# Mutations in a nanobody designed against a thioredoxin domain-containing protein

The target was a thioredoxin domain-containing protein from Dikarya, or possibly one domain of it.

Target sequence: MASASQDSNTRSQPAGGELASFKSIPAKETSPVPTVGDIAPSSPKLRLPDGKLTIIAFLRHCGCPFAEKTFRTLADVSEEHHDVHCIAVSHSSEEATDRWLPQVGGTWSTDVIVDEERDLYAKWGLGLSSTWHALSPSVLWSAYKLGTGEGIWNRTTESGSRWQMSGAFAVNRFGTVVWAHVARSADDIPDFQQALKALSGK

Starting nanobody, numbered sequentially along the chain: QVQLVESGGGLVRTGGSLRLSCAASGSSLGGYTFKWYRQAPGLQREWIATIRVRGIVTYASSVEGRFTGSRENEETVYLYLNNLEPEDTAVYYCEVIVGKTGESYWGQGTQVTVSS

Co-folded model of the target and the binder:
């Protein structure tokens, strides 16, 4: 494998990345979370409307098993529904995101936006979560079940924060939000079949 | 294995424009992400832009607003260099990353020279 692989051994790994993911980070001023019927935010990194049916998933950090499950599910949607523009947003660094994507099945027809400064998250109303949101006993049990049931285990987090909220939105061709999901806990994974149904109902 | 063909470099006056292209062929498992870099003599290679599988583009702050990346199709991308300045003189490189494996491949580079 990997005739083009870079050696990412222990010397090149961000040894403090996993521990740094637990550090408190500054809160960003957020806009209100868009709700169904609202005009979706537009910004230089993600301009809307773009004339396409769109599903946008704002991920937890790269390394999180719930982010992996979310991404794999989104990638499946993108392969099954070529008329839908599937976009994942990562707040991990460009390099950490690039190393993570092959580990979680590859991008296929999914676009990935790296938003290390978390400006897109804030524009879509996604702020910081509590410790309970990320580490409650039920969340930890869900992570264990995901690992034992689906083979999706925690991976080393090279970059990103465990406290960044996640969520997902569906936006129609005219820029209107037709489905919105803000995670209530770290294990609250978006159901993209609901997003697809909402997009087809318009 | 993936092969890259870069083209579009050349000599241009200050204020001019060029279009660079990068075409990949071979395995496309998981789609292609393209990255553009440049390297002036004596300097470190500088990342310029990333063009994602479905055409979302991100830019380095040094070139944002002047350079535009676009995706023609699954195998071909362009980088439009506008309002060129002598400081933009460099060899421009394309890197392609296979989406499924993360393997990267590099082109030979194309020279861009901006004269006053």
């Amino acid at each position: 494998m990997a005739s083009a692989s870079q050696d990412s051994n222990t010397r090149s790994q961000p040894a403090g990345g996993e521990l740094a993911s637990f550090k408190s980070i500054p809160a960003k001023e957020t806009s209100p979370v868009p709700t169904v019927g609202d005009i979706a935010p537009s910004s230089p990194k993600l301009r809307l409307p773009d004339g396409k049916l769109t599903i946008i998933a704002f991920l937890r950090h790269c390394g999180c098993p719930f982010a992996e499950k979310t991404f794999r599910t989104l990638a499946d949607v993108s392969e099954e529904h070529h008329d839908v523009h599937c976009i994942a947003v990562s707040h991990s660094s460009e390099e950490a995101t690039d190393r993570w994507l092959p580990q979680v099945g590859g991008t296929w027809s999914t676009d990935v936006i790296v938003d290390e400064e978390r400006d897109l998250y804030a524009k879509w109303g996604l702020g910081l979560s509590s410790t309970w949101h990320a580490l409650s006993p039920s969340v930890l049990w869900s992570a264990y079940k995901l690992g034992t049931g689906e083979g999706i285990w925690n991976r080393t987090t090279e970059s990103g924060s465990r406290w960044q909220m996640s969520g997902a939105f569906a936006v129609n061709r005219f820029g209107t939000v037709v489905w919105a999901h803000v995670a209530r806990s770290a294990d609250d994974i978006p159901d993209f079949q609901q997003a697809l149904k909402a997009l087809s109902g318009k | 294995q993936v092969q890259l063909v870069e083209s579009g470099g050349g000599l241009v006056r200050t204020g001019g424009s060029l279009r660079l292209s990068c075409a990949a062929s071979g395995s496309s498992l998981g789609g292609y992400t393209f990255k553009w870099y440049r390297q002036a003599p004596g300097l470190q290679r500088e990342w310029i832009a990333t063009i994602r599988v479905r055409g979302i583009v991100t830019y380095a702050s040094s070139v944002e607003g002047r350079f535009t990346g676009s995706r023609e199709n699954e195998e071909t991308v362009y980088l439009y260099l506008n309002n060129l300045e002598p400081e933009d003189t460099a060899v421009y490189y394309c890197e392609v990353i296979v989406g499924k494996t993360g393997e990267s491949y590099w082109g030979q580079g194309t020279q861009v020279t901006v004269s006053s």

All structures and binding outcomes described here were predicted from models of the complex, and none was measured.

## Round 1: I56Q

Taken on its own, I56Q appeared to disfavor predicted binding strongly. In the parent, I56 of CDR2 lay against the target's strand residues H85, I87, D111 and I113. With glutamine there, the nanobody could no longer be placed reliably on the target. The two target isoleucines offer a nonpolar surface that suits a branched hydrocarbon, and a polar amide probably covered it poorly. The starting design remained the parent.

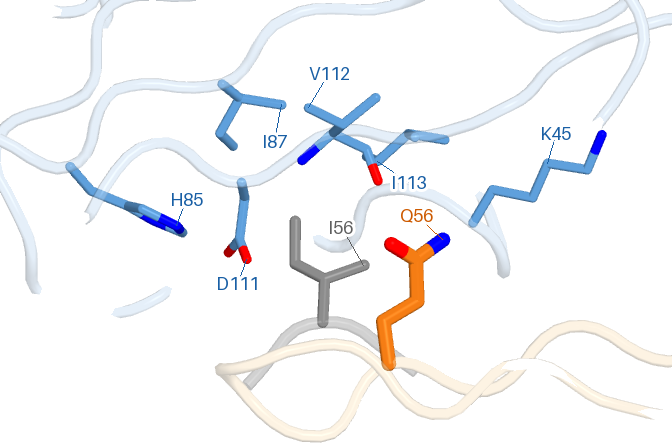
I56Q among target residues including H85, I87, D111 and I113, with the old side chain in gray, the new one in orange and the target's residues in blue. Dashes in these pictures mark polar contacts in a single prediction; the text goes by what most predictions agree on, which may be fewer bonds.

## Round 2: G99Y/K100L

Predicted binding to the target under G99Y/K100L was severely impaired. Both positions lie in CDR3. G99 had only grazed the target's P102, G106 and T107, whereas K100 had rested on target W108 and formed a hydrogen bond to the backbone of G105. The variant had no dependable binding arrangement and was discarded. Tyrosine may have crowded a close approach to the target loop, and leucine cannot make lysine's side-chain hydrogen bond, but the two effects could not be separated.

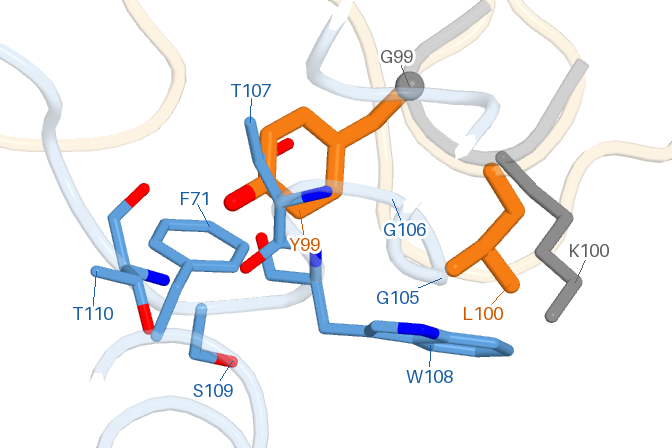
G99Y/K100L laid onto the parent's pose, beside the target loop from G105 to T110.

## Round 3: V57I

The V57I mutation sharply compromised predicted affinity for the target. V57, in CDR2, had made no persistent contact with the target, yet adding a methylene group left the modelled complex uncertain. The contacts did not explain this result, and the parent kept its valine.

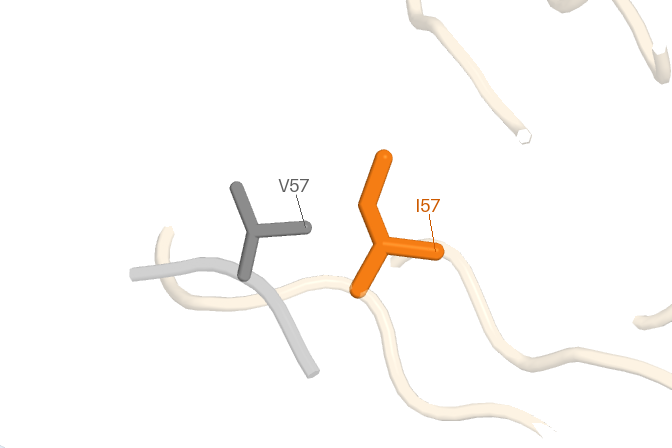
V57I, with no target residue near enough to be drawn.

## Round 4: L29F/T101N

L29F/T101N, within the binding region of the nanobody, heavily disfavored modelled binding. L29 in CDR1 had leaned on target W108, and T101 in CDR3 had brushed target P102. No consistent placement emerged for the variant. Phenylalanine can pair well with tryptophan, but its rigid ring may not have fitted the space that leucine occupied. Asparagine could equally have altered the shape of CDR3, so neither mutation could be singled out, and neither was kept.

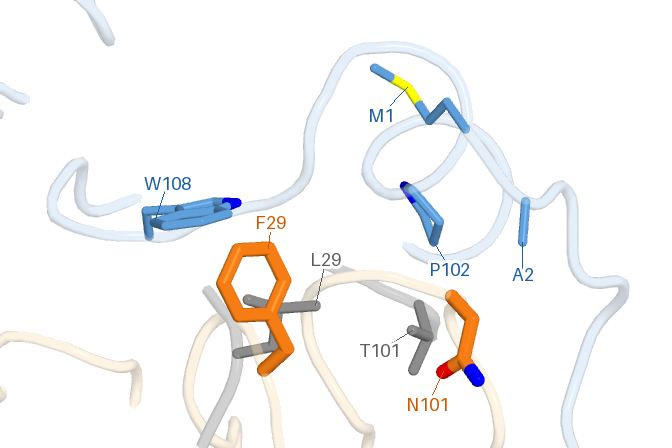
L29F/T101N with target residues including P102 and W108.

## Round 5: V53T

The V53T change was predicted to hurt binding badly. V53 in CDR2 had formed a hydrogen bond to target D111 through its backbone, and the threonine variant did not settle into a credible complex. Threonine has nearly the shape of valine and the same backbone groups, so the lost interaction offered no direct explanation. One possibility was that a hydroxyl was unwelcome in place of a methyl group so close to the target. The parent was unchanged.

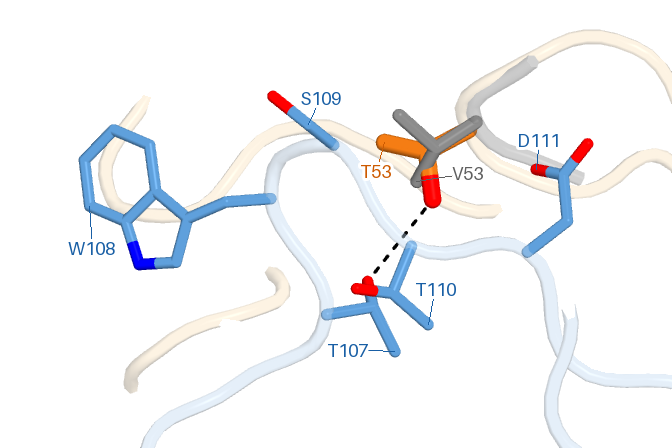
V53T beside the target segment from T107 to D111.

## Round 6: K35Y/G102M

Taken together, K35Y/G102M appeared to weaken predicted binding greatly. K35, at the end of CDR1, had formed salt bridges with E94 and D98 on a target helix, while the nanobody's G102 in CDR3 had only skimmed the target's P102. The position of the variant on the target was unresolved. Tyrosine removed a positive charge facing the acidic pair, which was a plausible cost, although methionine also added bulk where there had been no side chain. Both mutations were dropped.

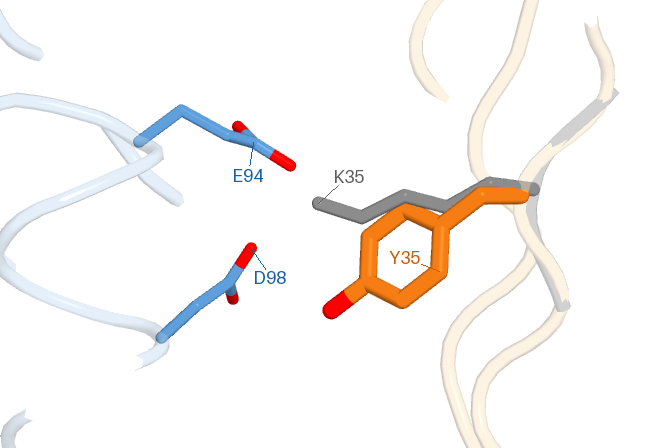
K35Y from the K35Y/G102M variant, laid onto the parent's pose near target E94 and D98.

## Round 7: R52H/K100T

Modelled binding under R52H/K100T was impaired, though less severely than in the preceding rounds. The nanobody's R52, in CDR2, had formed salt bridges with target E94 and D98, lain against V112 and donated a hydrogen bond to its backbone. K100 had engaged target G105 and W108. The variant gave no trustworthy geometry in which to inspect new contacts. Histidine may have been poorly shaped to reach the V112 backbone, or threonine too short to lie along W108. The pair was not carried forward.

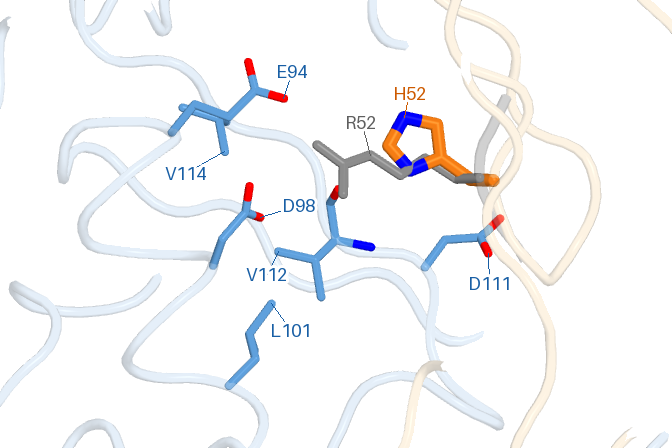
R52H from the R52H/K100T variant, with target residues including E94, D98 and V112.

## Round 8: G55T

The G55T mutation markedly reduced computed affinity for the target. G55 in CDR2 had made only glancing contact with target D111, and with threonine the nanobody had no well-defined position. Glycine permits tight turns that are difficult for a β-branched residue, so the mutation may have distorted the loop between R54 and I56, both of which contacted the target extensively. Glycine was retained.

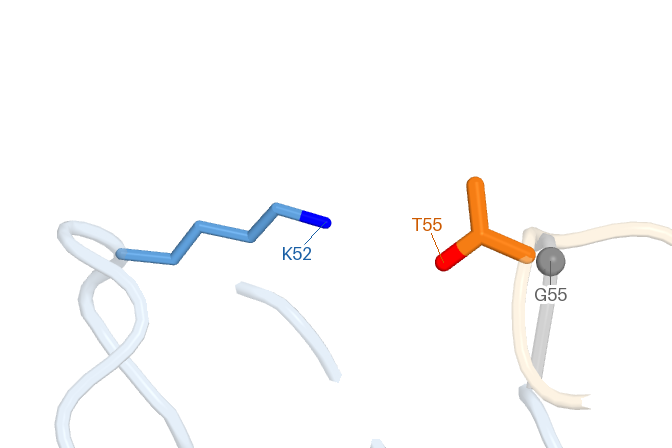
G55T near the target's K52.

## Round 9: V53T/R54A

V53T/R54A, within CDR2, strongly disfavored predicted binding. Besides the backbone bond from V53 to target D111, the parent had R54 lying across target H85, S109 and D111. That arginine also hydrogen-bonded to the S109 backbone and, through its own backbone, to D111. No reliable complex was obtained for the variant. Alanine could not have supplied arginine's reach, but V53T alone had already been very damaging, so this round said little about R54A itself. The parent stood.

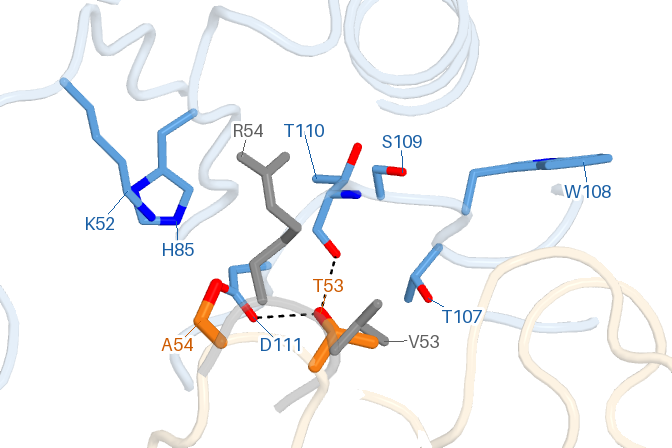
V53T/R54A with target residues including H85, S109 and D111.

## Round 10: G102A

The G102A change hurt predicted binding substantially. The nanobody's G102 had been at the margin of target P102, yet one added methyl group left the binding arrangement in doubt. So light a contact hardly accounted for the effect, and CDR3 may instead have needed glycine's conformational freedom. The result also showed that the loss in round 6 need not have come from K35Y. Alanine was not adopted.

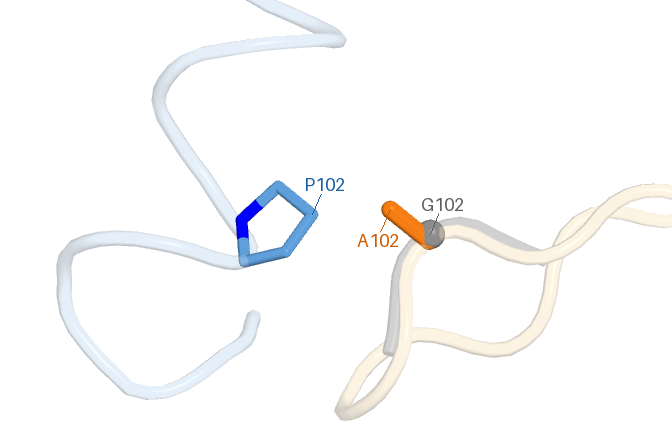
G102A laid onto the parent's pose, next to target P102.

## Round 11: R54S/G99A

As a pair, R54S/G99A appeared highly unfavorable for modelled binding. Serine was much too short to reproduce the contacts of R54 across target H85, S109 and D111, and alanine added a methyl group where G99 had approached target P102, G106 and T107. The variant could not be positioned with any certainty. Either mutation might have been responsible, and the starting design remained the parent.

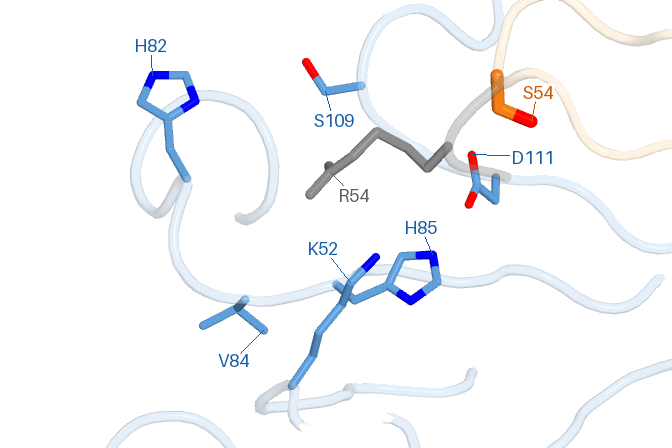
R54S from the R54S/G99A variant, with target residues including H85, S109 and D111.

## Round 12: R52Q

Predicted binding to the target under R52Q was improved. Glutamine gave up the salt bridges that arginine had made with target E94 and D98, but kept a hydrogen bond to the V112 backbone and now rested against D111. A positive charge at this position was therefore dispensable, perhaps because the nanobody's K35 already faced the acidic pair. A shorter, flexible amide seemed to suit the target strand better than arginine, and may have offered a geometry that histidine could not in round 7. The R52Q design became the parent.

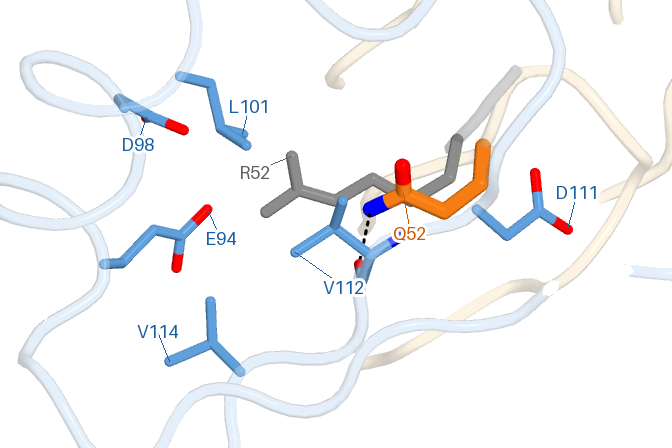
R52Q with target residues including E94, D98, D111 and V112.

## Round 13: Q52R/R54K

The Q52R/R54K mutations greatly compromised predicted affinity. They removed Q52 from its place against target D111 and V112 and replaced R54, which in this parent hydrogen-bonded to the backbones of target H82 and S109 while contacting H85 and D111. No convincing complex resulted.

Reversing R52Q presumably contributed, but the variant differed from the starting design only by R54K, and that design had shown a defined interface. Positive charge alone thus seemed insufficient at position 54, where arginine's flat guanidinium group can donate hydrogen bonds in several directions. The R52Q parent was kept.

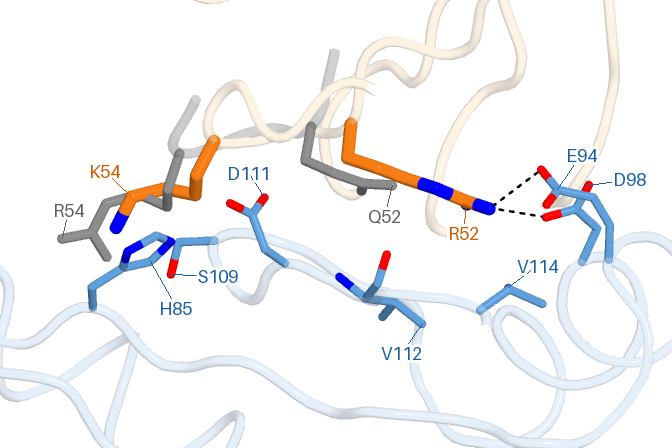
Q52R/R54K with target residues including H85, E94, D98, S109, D111 and V112.

## Round 14: V53P/T58Q

V53P/T58Q, within CDR2, favored predicted binding to the target. V53 had lain against target S109 and made a backbone hydrogen bond to D111, whereas proline only lightly touched the stretch from T107 to D111. T58 had lacked any lasting contact, but the longer glutamine reached target I113 and hydrogen-bonded to the V114 backbone. Elsewhere in the nanobody, G55 gained a backbone bond to target D111, K100 regained its bond to the G105 backbone, and R54 lost its bond to the S109 backbone.

Proline may have stiffened the loop in a useful shape without introducing threonine's hydroxyl, and glutamine extended the interface along the target strand. The benefit could not be assigned to either alone, and both passed into the new parent.

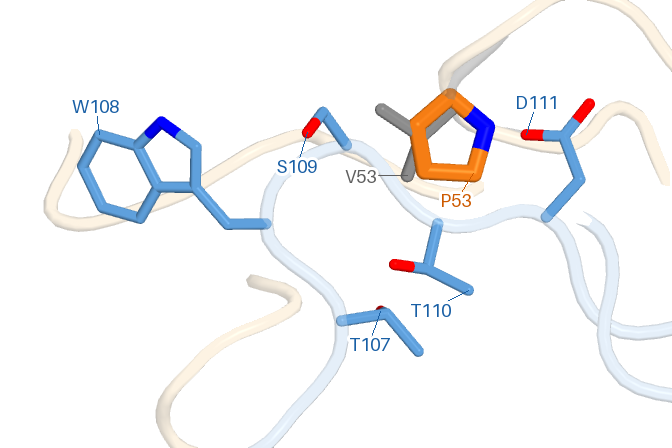
V53P from the V53P/T58Q variant, beside the target segment from T107 to D111.

## Round 15: V57I/T101G

The V57I/T101G change helped predicted binding. Like the valine before it, I57 had no persistent target contact. In CDR3, T101 had only brushed target P102, but G101 formed a backbone-to-backbone hydrogen bond with target G105. The nanobody's G99 gained a similar bond with W108, while K100 lost its bond to G105.

Removing the side chain may have let CDR3 lie closer to the target loop, which asparagine would not have allowed in round 4. The new contacts pointed toward T101G, but it was not tested alone. V57I, so damaging in round 3, was at least tolerated in this background. Both mutations were kept.

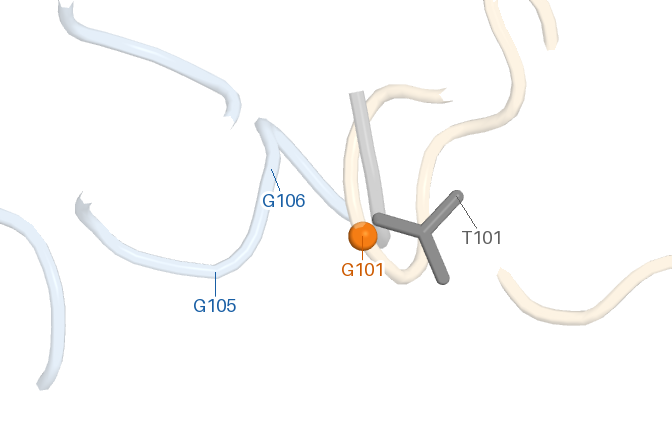
T101G near target G105 and G106, with the previous nanobody laid onto the new pose.

## The final design

The best design carried R52Q/V53P/V57I/T58Q/T101G. Its predicted binding was far better than that of the starting nanobody, and its interface was modelled with confidence.

Final sequence: QVQLVESGGGLVRTGGSLRLSCAASGSSLGGYTFKWYRQAPGLQREWIATIQPRGIIQYASSVEGRFTGSRENEETVYLYLNNLEPEDTAVYYCEVIVGKGGESYWGQGTQVTVSS

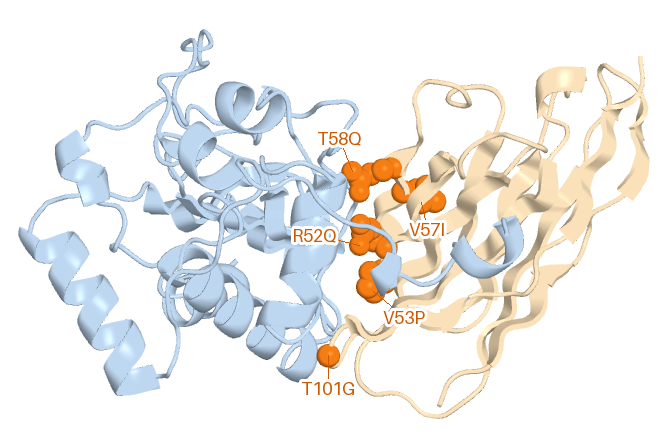
The whole final complex, with the target in pale blue, the nanobody in pale orange and the side chains that differ from the start as orange spheres.

## What the target wants from a binder

The predictions favored a CDR2 fitted closely around target D111. In the final model, the backbones of the nanobody's R54, G55 and I56 all hydrogen-bonded to that residue, and P53 lay against target S109, T110 and D111. The preferred side chains were a neutral amide at 52 for the V112 backbone, arginine at 54 to cover H85 and reach the H82 and V84 backbones, glycine at 55, and a hydrophobic residue at 56 for I87 and I113. Proline at 53 and glutamine at 58 were favored together, although the Q58 contacts were not evident in the final model.

At the target loop from G105 to W108, the predictions favored backbone pairing through the nanobody's G31, G99 and G101, with K100 resting on W108. The nanobody's K35 kept its salt bridges to target E94 and D98, though its contribution was never isolated.

The clearest things to avoid, according to the models, were glutamine at 56, threonine at 53 or 55, lysine in place of R54, and even a small side chain at 102. Variants that shortened R54 or K100 or enlarged G99 also fared poorly, but always alongside another mutation.